# Mutating a minibinder against NusG

The target is the antitermination protein NusG from Slackia.

Target sequence: MRIYAIQVASGQEAKVEELIRRFIDESMIGEIFVPRFESMRRWKGEWHKRTERLTPGYLYVETSDAEKLALQLRRVPAFTKVLGNNEVFIPLNDEEVAWLNAFTGGDRRVIEMSEGIVEGSKVIVLRGPLKGHEAEIKRIDRHRRMAELEVSMLGRMKTIRLGLEIISKSPAKA

Starting binder sequence: RKKYELPITEKDKDIMKSTLREALKQSGNTEEARELASEQLDEMEKQPNLLEAVAEMRKILAQ

Co-folded model of the target and the binder:
């Protein structure tokens, strides 16, 4: 089975997922998910944990037959497009799947906040999914508790955002 | 096999209409987008349990 991206209207991912679960044969699909990440938002002076979509406008379906899936998606009362080129549907590659699996755990495919420190210009992740992936971090926004990464997704380099709280910042050591 | 033949709920119809409206809005409501929606509604009409919902969605498309 391979994972395919299905393009939907941004903001409708969860609704379309619900429709797919109702109208597609369960035998046609393995996992279906909308990956999200934990973020923090300050509202009226307080920090609130929330989740945001990792890739707005896309949901993902595991299937062994993308062409048959695309035909069955015509039963689904929502506007969907399985991503591909003019000739074939294109699944996520092994590297993209490995990245998603390493970062998302549990039933909901939600990437948890990471926790780290900064020494000079170096980021060290102490806990969370970004541990061991510091080289992929291109920018940190401490005020928003976010890290920006460049990753290969859907055959393109994309900037994605993940939660990262920097609990200590210090000058570089000798 | 059985779930997609069942009568759809009012919740299902609300989701269907919401996704149509949002897809048209995000496409800029172009003639091309409306033609694609119409083609998908034609496919949905092949399922008898969807006929009422399709009629409601065609009203949205006609606006």
């Amino acid at each position: 089975m391979r994972i395919y991206a299905i393009q939907v209207a941004s903001g409708q991912e969860a609704k379309v997922e619900e429709l797919i679960r109702r109208f597609i044969d369960e035998s046609m699909i393995g996992e279906i998910f909308v990956p999200r990440f934990e973020s923090m938002r300050r509202w009226k002076g307080e920090w609130h944990k929330r989740t945001e979509r990792l890739t707005p406008g896309y949901l993902y379906v595991e299937t062994s037959d993308a062409e048959k899936l695309a035909l069955q998606l015509r039963r689904v009362p929502a506007f969907t497009k399985v991503l591909g080129n003019n000739e074939v549907f294109i699944p996520l590659n092994d590297e993209e799947v490995a990245w998603l699996n390493a970062f998302t755990g549990g039933d909901r495919r939600v990437i948890e906040m990471s926790e780290g420190i900064v020494e000079g210009s170096k980021v060290i992740v102490l806990r969370g999914p970004l541990k061991g992936h510091e080289a992929e971090i291109k920018r940190i926004d401490r005020h928003r508790r976010m890290a920006e990464l460049e990753v290969s997704m859907l055959g393109r380099m994309k900037t994605i955002r993940l939660g990262l709280e920097i609990i200590s910042k210090s000058p570089a050591k000798a | 096999r059985k779930k997609y033949e069942l009568p759809i709920t009012e919740k299902d119809k609300d989701i269907m209409k919401s996704t149509l409206r949002e897809a048209l809005k995000q496409s800029g409501n172009t003639e091309e987008a409306r033609e694609l929606a119409s083609e998908q509604l034609d496919e949905m009409e092949k399922q008898p349990n969807l006929l009422e919902a399709v009629a409601e969605m065609r009203k949205i498309l006609a606006q």

All structures here are computed models of the binder with its target, so every binding outcome is a prediction rather than a measurement.

## Trial 1: D12→Q/A37→I

D12→Q/A37→I is predicted to be deleterious relative to the starting design. Originally, binder D12 forms a salt bridge with target R22, and binder A37, in helix 2, rests against target F79. Glutamine removes the charge, while isoleucine may crowd the aromatic ring. Either could matter, but the variant cannot be placed reliably on the target.

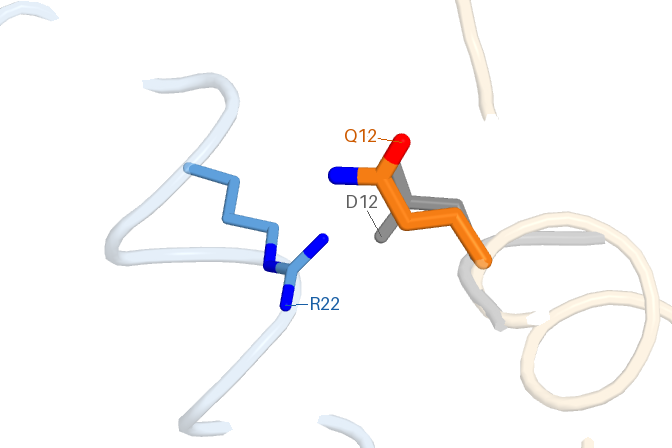
D12→Q beside target R22, with the variant overlaid on the earlier pose, the old side chain in gray, the new one in orange and the target in blue. Here and below, any dashes link polar atoms that lie close in one sampled model; the description keeps to bonds found in a majority of the models.

## Trial 2: T19→L/E43→A

The pair T19→L/E43→A is expected to hurt. In the running best, T19 on binder helix 1 touches target Q12, and E43 on helix 2 pairs with target R74. Alanine cannot keep that salt bridge, and leucine needs more room than threonine. The new pose is uncertain, and the two effects cannot be separated.

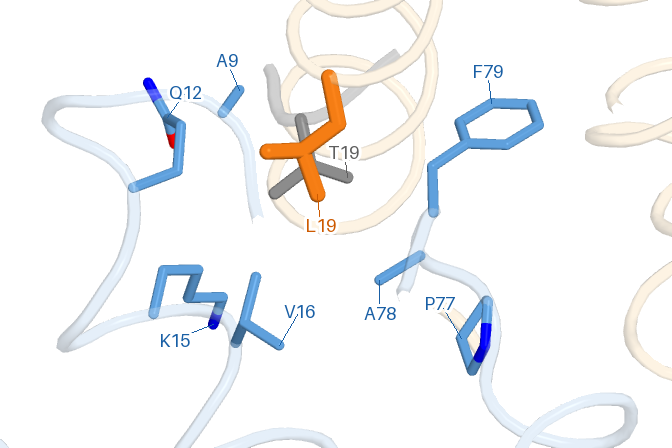
T19→L among target Q12, K15, V16, A78 and F79.

## Trial 3: K3→R

K3→R is predicted to be neutral, so it is not kept. From the binder's opening loop, K3 hydrogen bonds to the backbone of target R21, lies against R22 and forms a salt bridge with E26. Arginine preserves the positive charge and long reach, which may be enough, though no dependable pose confirms that the contacts survive.

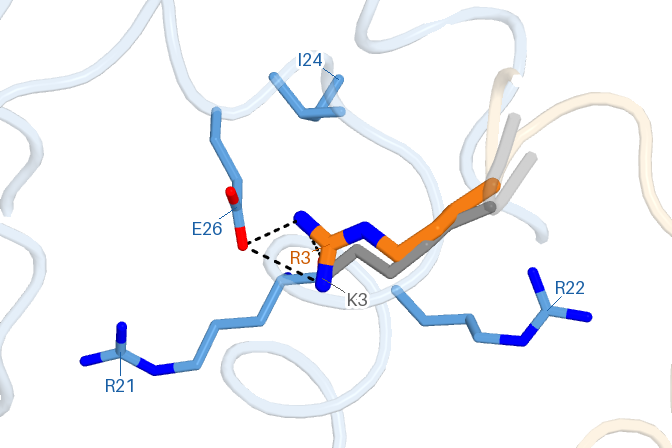
K3→R with target R21, R22, I24 and E26.

## Trial 4: K3→E/M16→L

Together, K3→E/M16→L are expected to hurt. Glutamate puts a negative charge where binder K3 pairs with target E26, so repulsion is plausible. Leucine also shortens the reach of binder M16, which meets target P77 from helix 1. The variant's placement is unresolved, and neither mutation can be singled out.

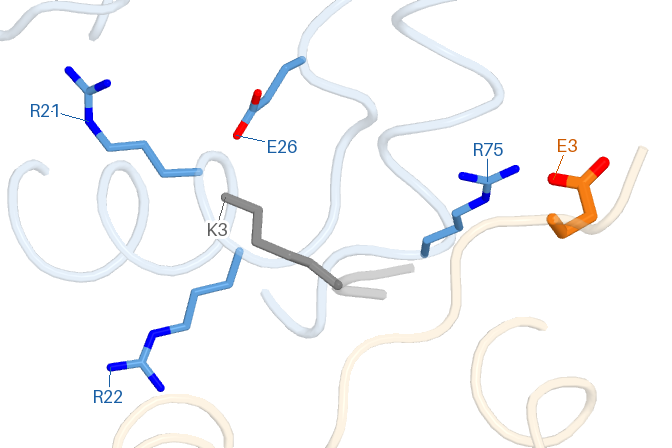
K3→E overlaid on the earlier pose, with target R21, R22, E26 and R75.

## Trial 5: K11→F

On its own, K11→F is predicted to be deleterious. Binder K11, in helix 1, makes a salt bridge with target E18. The model leaves the new contacts unclear, but a phenyl ring cannot replace a charge pair, which suggests that this spot prefers a positive side chain.

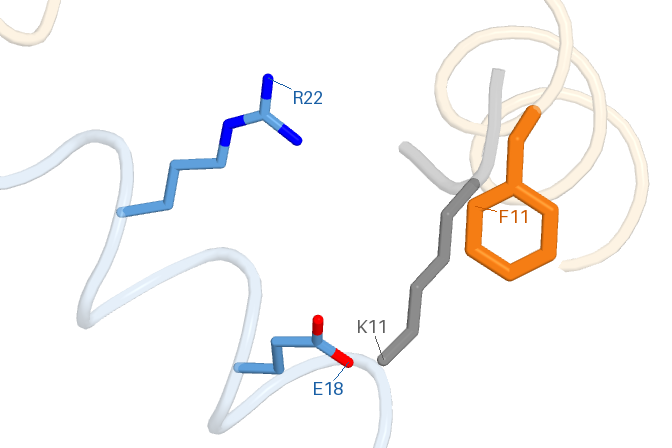
K11→F near target E18 and R22.

## Trial 6: I15→S/Q47→E

Combining I15→S/Q47→E is expected to hurt. Binder I15 nestles against target K15 and L19, while binder Q47, in the loop after helix 2, lies along target R75 and hydrogen bonds to its backbone. Serine gives up hydrophobic surface, and glutamate lacks glutamine's hydrogen bond donor. Both are possible causes, with no trustworthy pose to check them against.

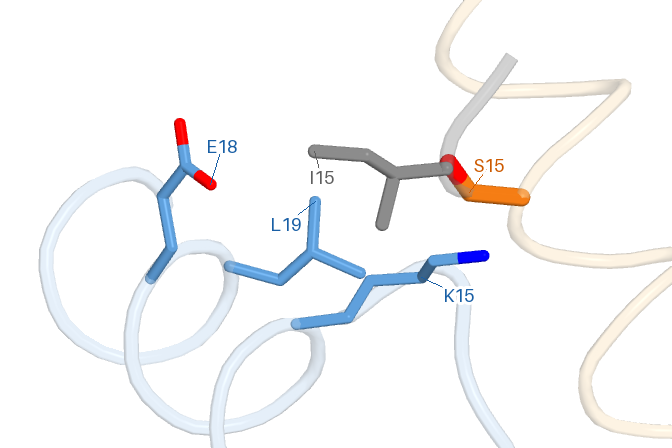
I15→S facing target K15, E18 and L19.

## Trial 7: Q40→F

The mutation Q40→F is predicted to be deleterious. From binder helix 2, Q40 hydrogen bonds to the target backbone at V76 and A78 and leans on F79. A phenylalanine side chain cannot make those bonds. Although the variant has no settled pose, the likely lesson is that this target loop needs a polar partner here.

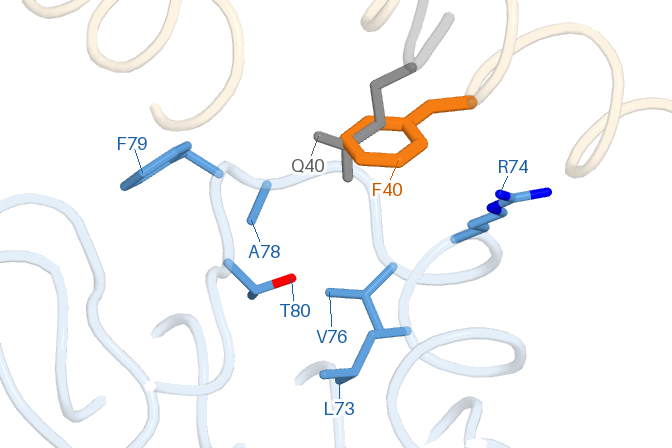
Q40→F beside target V76, A78, F79 and T80.

## Trial 8: R1→E/D12→A

R1→E/D12→A is expected to hurt. Binder R1 has no lasting contact with the target, whereas alanine at binder position 12 removes the salt bridge to target R22. That makes D12 the likelier cause, consistent with trial 1, but neither trial changes it alone or yields a reliable pose.

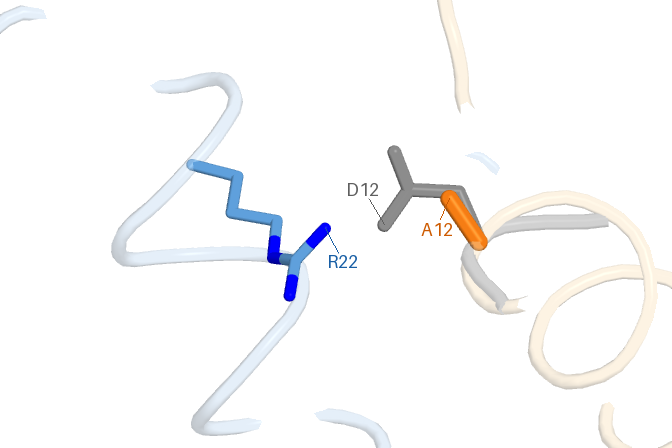
D12→A overlaid on the earlier pose, next to target R22.

## Trial 9: I15→Q/T19→M

The combination I15→Q/T19→M is predicted to be deleterious. Both positions lie on binder helix 1, where I15 meets target K15 and L19, and T19 meets target Q12. Glutamine makes a hydrophobic contact more polar, and methionine puts a long, flexible chain in place of a compact one. Where either ends up is uncertain.

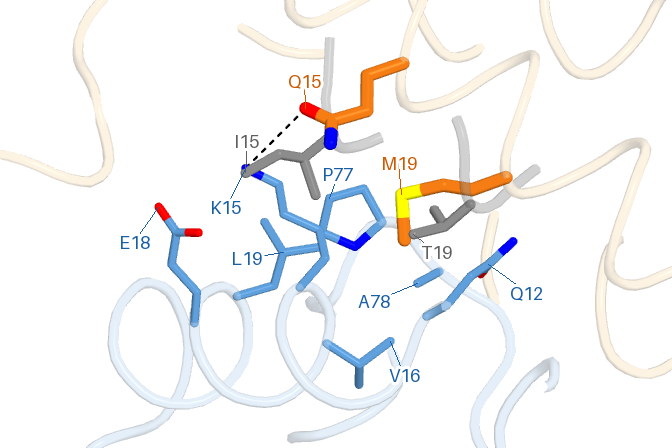
I15→Q/T19→M with target Q12, K15, V16, E18 and L19.

## Trial 10: I15→K/M16→F

I15→K/M16→F is expected to hurt, leaving the starting design as the running best. Lysine at binder position 15 brings positive charge toward the target's own K15, and phenylalanine puts a rigid ring where binder M16 touches target P77. Repulsion or crowding could be responsible, but the modeled complex is too uncertain to say.

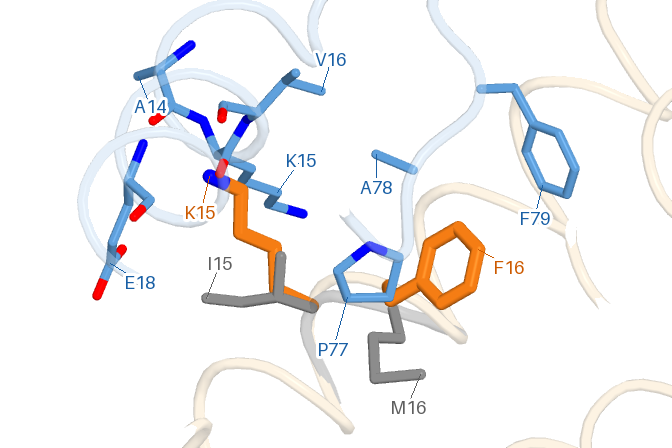
I15→K/M16→F overlaid on the earlier pose, with target K15, V16, E18, P77 and F79.

## Trial 11: Q40→E/M57→L

Q40→E/M57→L is predicted to be strongly beneficial, and the variant becomes the running best. Binder E40 still lies against target F79, but now hydrogen bonds to that residue's backbone in place of V76 and A78. A carboxylate is a good acceptor for backbone NH groups, which may suit this loop. In binder helix 3, M57 only grazes target F79 and L57 makes no consistent contact, so E40 is the likelier contributor, though it is not isolated.

Elsewhere, binder D12 gains contact with target L19 and F23, and binder T19 trades packing against target Q12 for F79. Binder Y4 and E22 lose their respective contacts with target F23 and A9.

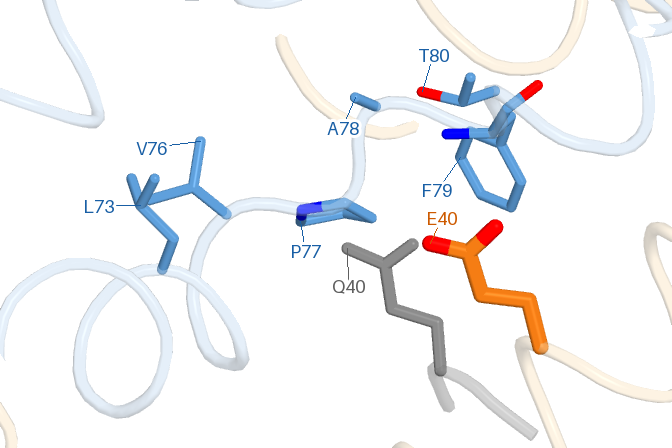
Q40→E with target V76, P77, A78, F79 and T80.

## Trial 12: T19→I

T19→I is expected to help, and it is carried forward. In the running best, binder T19 hydrogen bonds to target Q12 and touches A78 and F79. Isoleucine gives up that bond and settles against target K15, V16 and A78. Binder S18 and A37 also pick up packing against target K15 and F79, respectively, while binder D12 loses target L19.

Isoleucine keeps threonine's beta-branched shape while adding hydrophobic surface, which may explain the fit. Leucine and methionine lack that shape, but their trials involved second mutations and an earlier design.

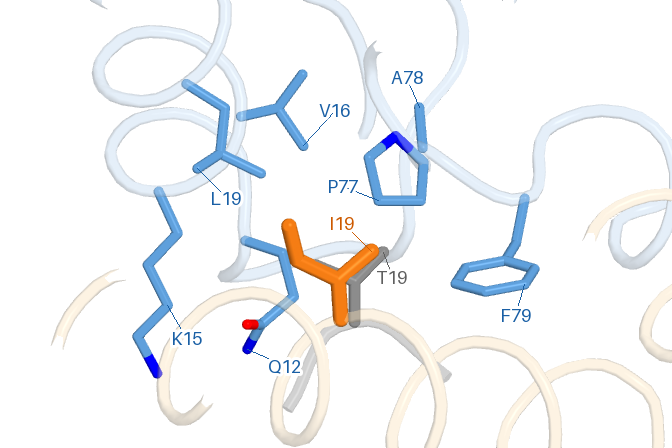
T19→I surrounded by target Q12, K15, V16, L19, A78 and F79.

## Trial 13: I8→M/E22→D

As a pair, I8→M/E22→D is predicted to be deleterious. Binder M8 touches target F23 just as I8 does. The shorter D22 on helix 1 stays against target Q12 and hydrogen bonds to it, but no longer reaches A9. Binder I19 gains target Q12, while binder A37 loses F79. These modest exchanges do not clearly explain the result.

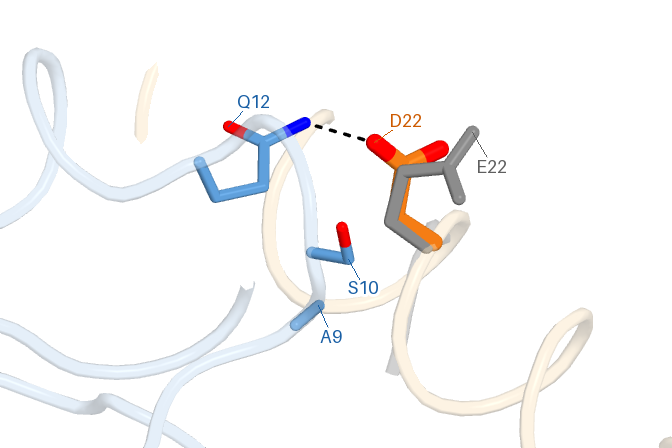
E22→D near target A9, S10 and Q12.

## Trial 14: L20→I/A23→I

L20→I/A23→I is expected to hurt badly. In the running best, these helix 1 residues sit against target F79 and V82, respectively. Neither isoleucine holds a steady contact, and the binder adopts a different pose. Extra bulk at position 23 or altered branching at position 20 may keep the helix from seating as before.

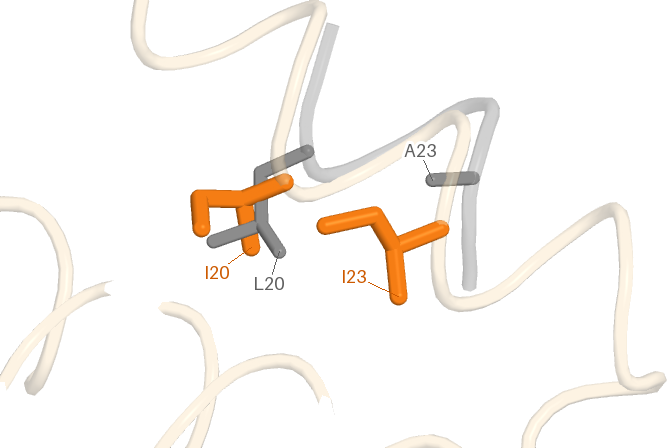
L20→I/A23→I, with the old binder overlaid on the new pose.

## Trial 15: K11→R/Q47→R

The double mutation K11→R/Q47→R is predicted to be beneficial, and both arginines join the running best. Binder R11 keeps the salt bridge to target E18 and now also rests against it. Binder R47 stays alongside target R75 and restores a backbone hydrogen bond seen with Q47 in the starting design. Arginine's reach and hydrogen bond donors could help at either site.

Between them, binder M16 gains target F23 and binder I19 gains target L19 and F79, while binder D12 and A37 let go of F23 and F79, respectively.

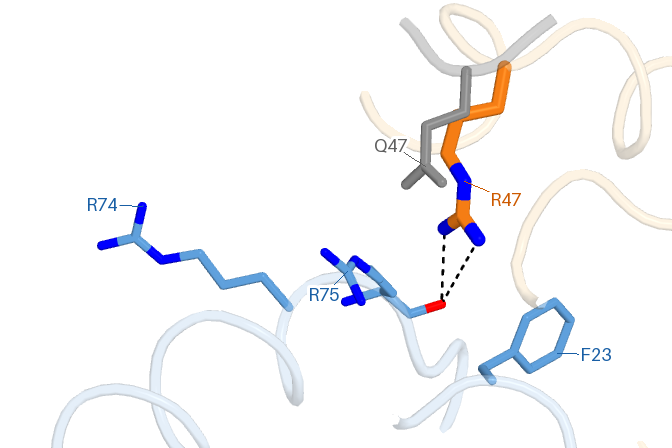
Q47→R with target F23, R74 and R75.

## Trial 16: K3→E

By itself, K3→E is predicted to be strongly deleterious. Binder K3 bonds to the target backbone at R21 and I24, lies against R22 and pairs with E26. Glutamate keeps none of this. The pose shifts, and even distant contacts go, including binder M16 with target F23 and binder I19 with target V16. Alongside the neutral arginine in trial 3, this points to positive charge as the important feature.

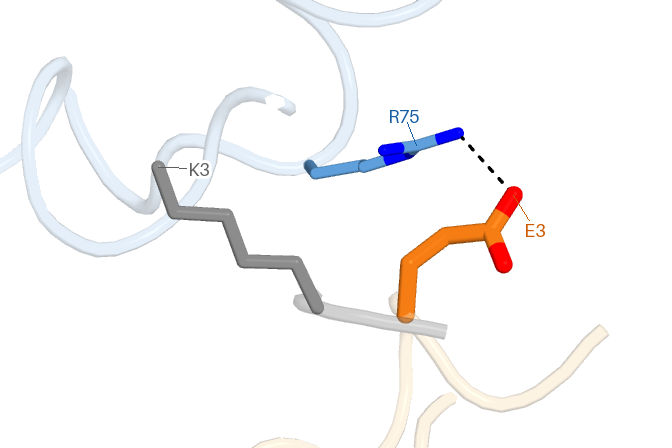
K3→E and target R75, with the old binder overlaid on the new pose.

## Trial 17: A33→F

A33→F is expected to hurt. On binder helix 2, A33 only brushes target V82, whereas phenylalanine makes full contact, and binder A37 regains target F79. However, binder A23 and S27 lose V82, and binder K3 stops resting against target R22. The ring seems to win its contact by displacing helix 1 residues from the same surface.

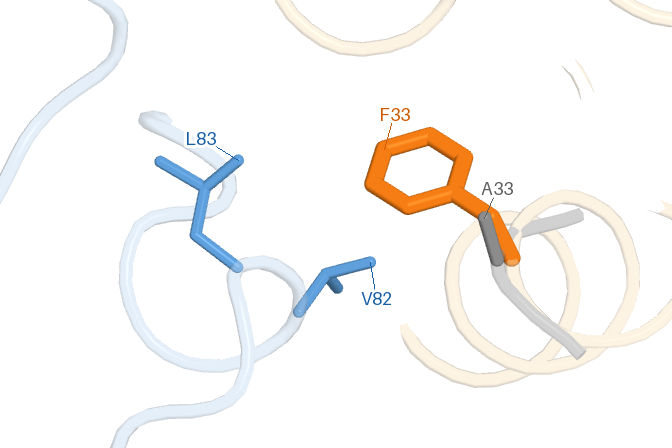
A33→F beside target V82 and L83.

## Trial 18: I8→Y/E40→Q

I8→Y/E40→Q is predicted to be deleterious, so the running best is unchanged. Binder I8 sits against target F23, but tyrosine merely skims R22 and F23. Binder Q40 bonds to the target backbone at V76 in place of A78 and F79. Although binder Y4 and D12 gain contacts, K3, R11 and I19 each lose ground. The result fits a preference for glutamate at position 40, but the tyrosine could also account for it.

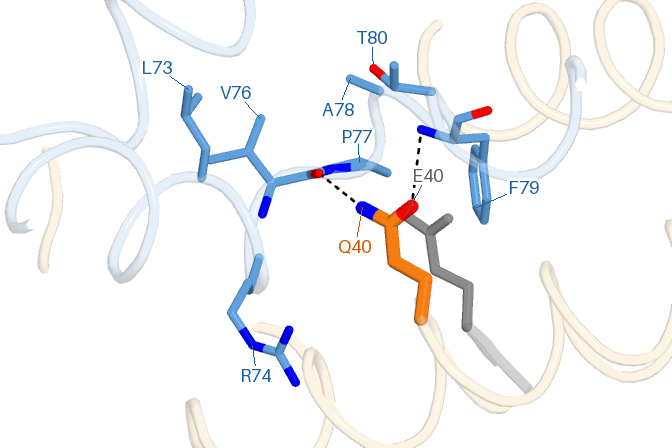
E40→Q with target V76, P77, A78 and F79.

## The final design

The best design overall comes from trial 15 and carries K11→R/T19→I/Q40→E/Q47→R/M57→L. Together these mutations are predicted to be strongly beneficial relative to the start, and the interface is modeled with confidence.

Final binder sequence: RKKYELPITERDKDIMKSILREALKQSGNTEEARELASEELDEMEKRPNLLEAVAELRKILAQ

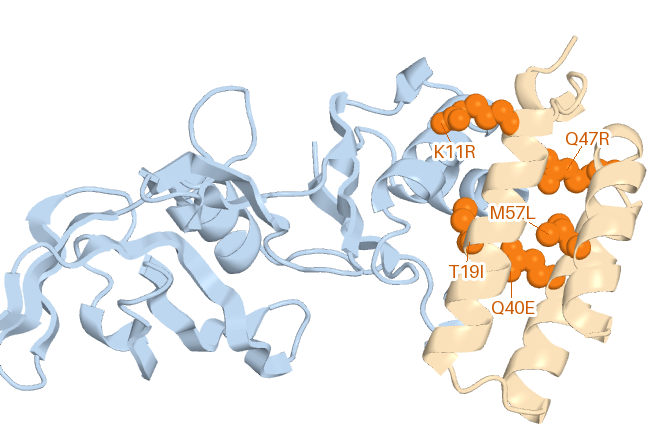
The whole final complex, with the target in pale blue, the binder in pale orange and the side chains that differ from the start as orange spheres.

## What this target wants from a binder

The predictions favor a hydrophobic center built on binder helix 1. I19 spans target K15, V16, L19, A78 and F79, and isoleucine there is the only mutation expected to help when tried alone. Around it, binder I15 covers target K15, E18 and L19; binder I8, M16 and L50 meet F23; and binder L20 and L41 meet F79. Near target V82, the models favor keeping binder A23 and A33 small.

Around that center, the predictions favor complementary charges: lysine or arginine at binder position 3 near target E26, arginine at 11 for target E18, and aspartate at 12 for target R22. They also favor side chains that bond to exposed target backbone, with binder E40 reaching A78 and F79, and binder R47 reaching R75. Several of these preferences rest on paired mutations, so their individual weight is uncertain.

The clearest things to avoid are a negative charge at binder position 3 and phenylalanine at 11, 33 or 40. Paired trials also argue against removing the charge at 12, making 15 polar, or putting isoleucine at both 20 and 23. A larger side chain is expected to help most where it fits the available surface without pushing its neighbors off the target.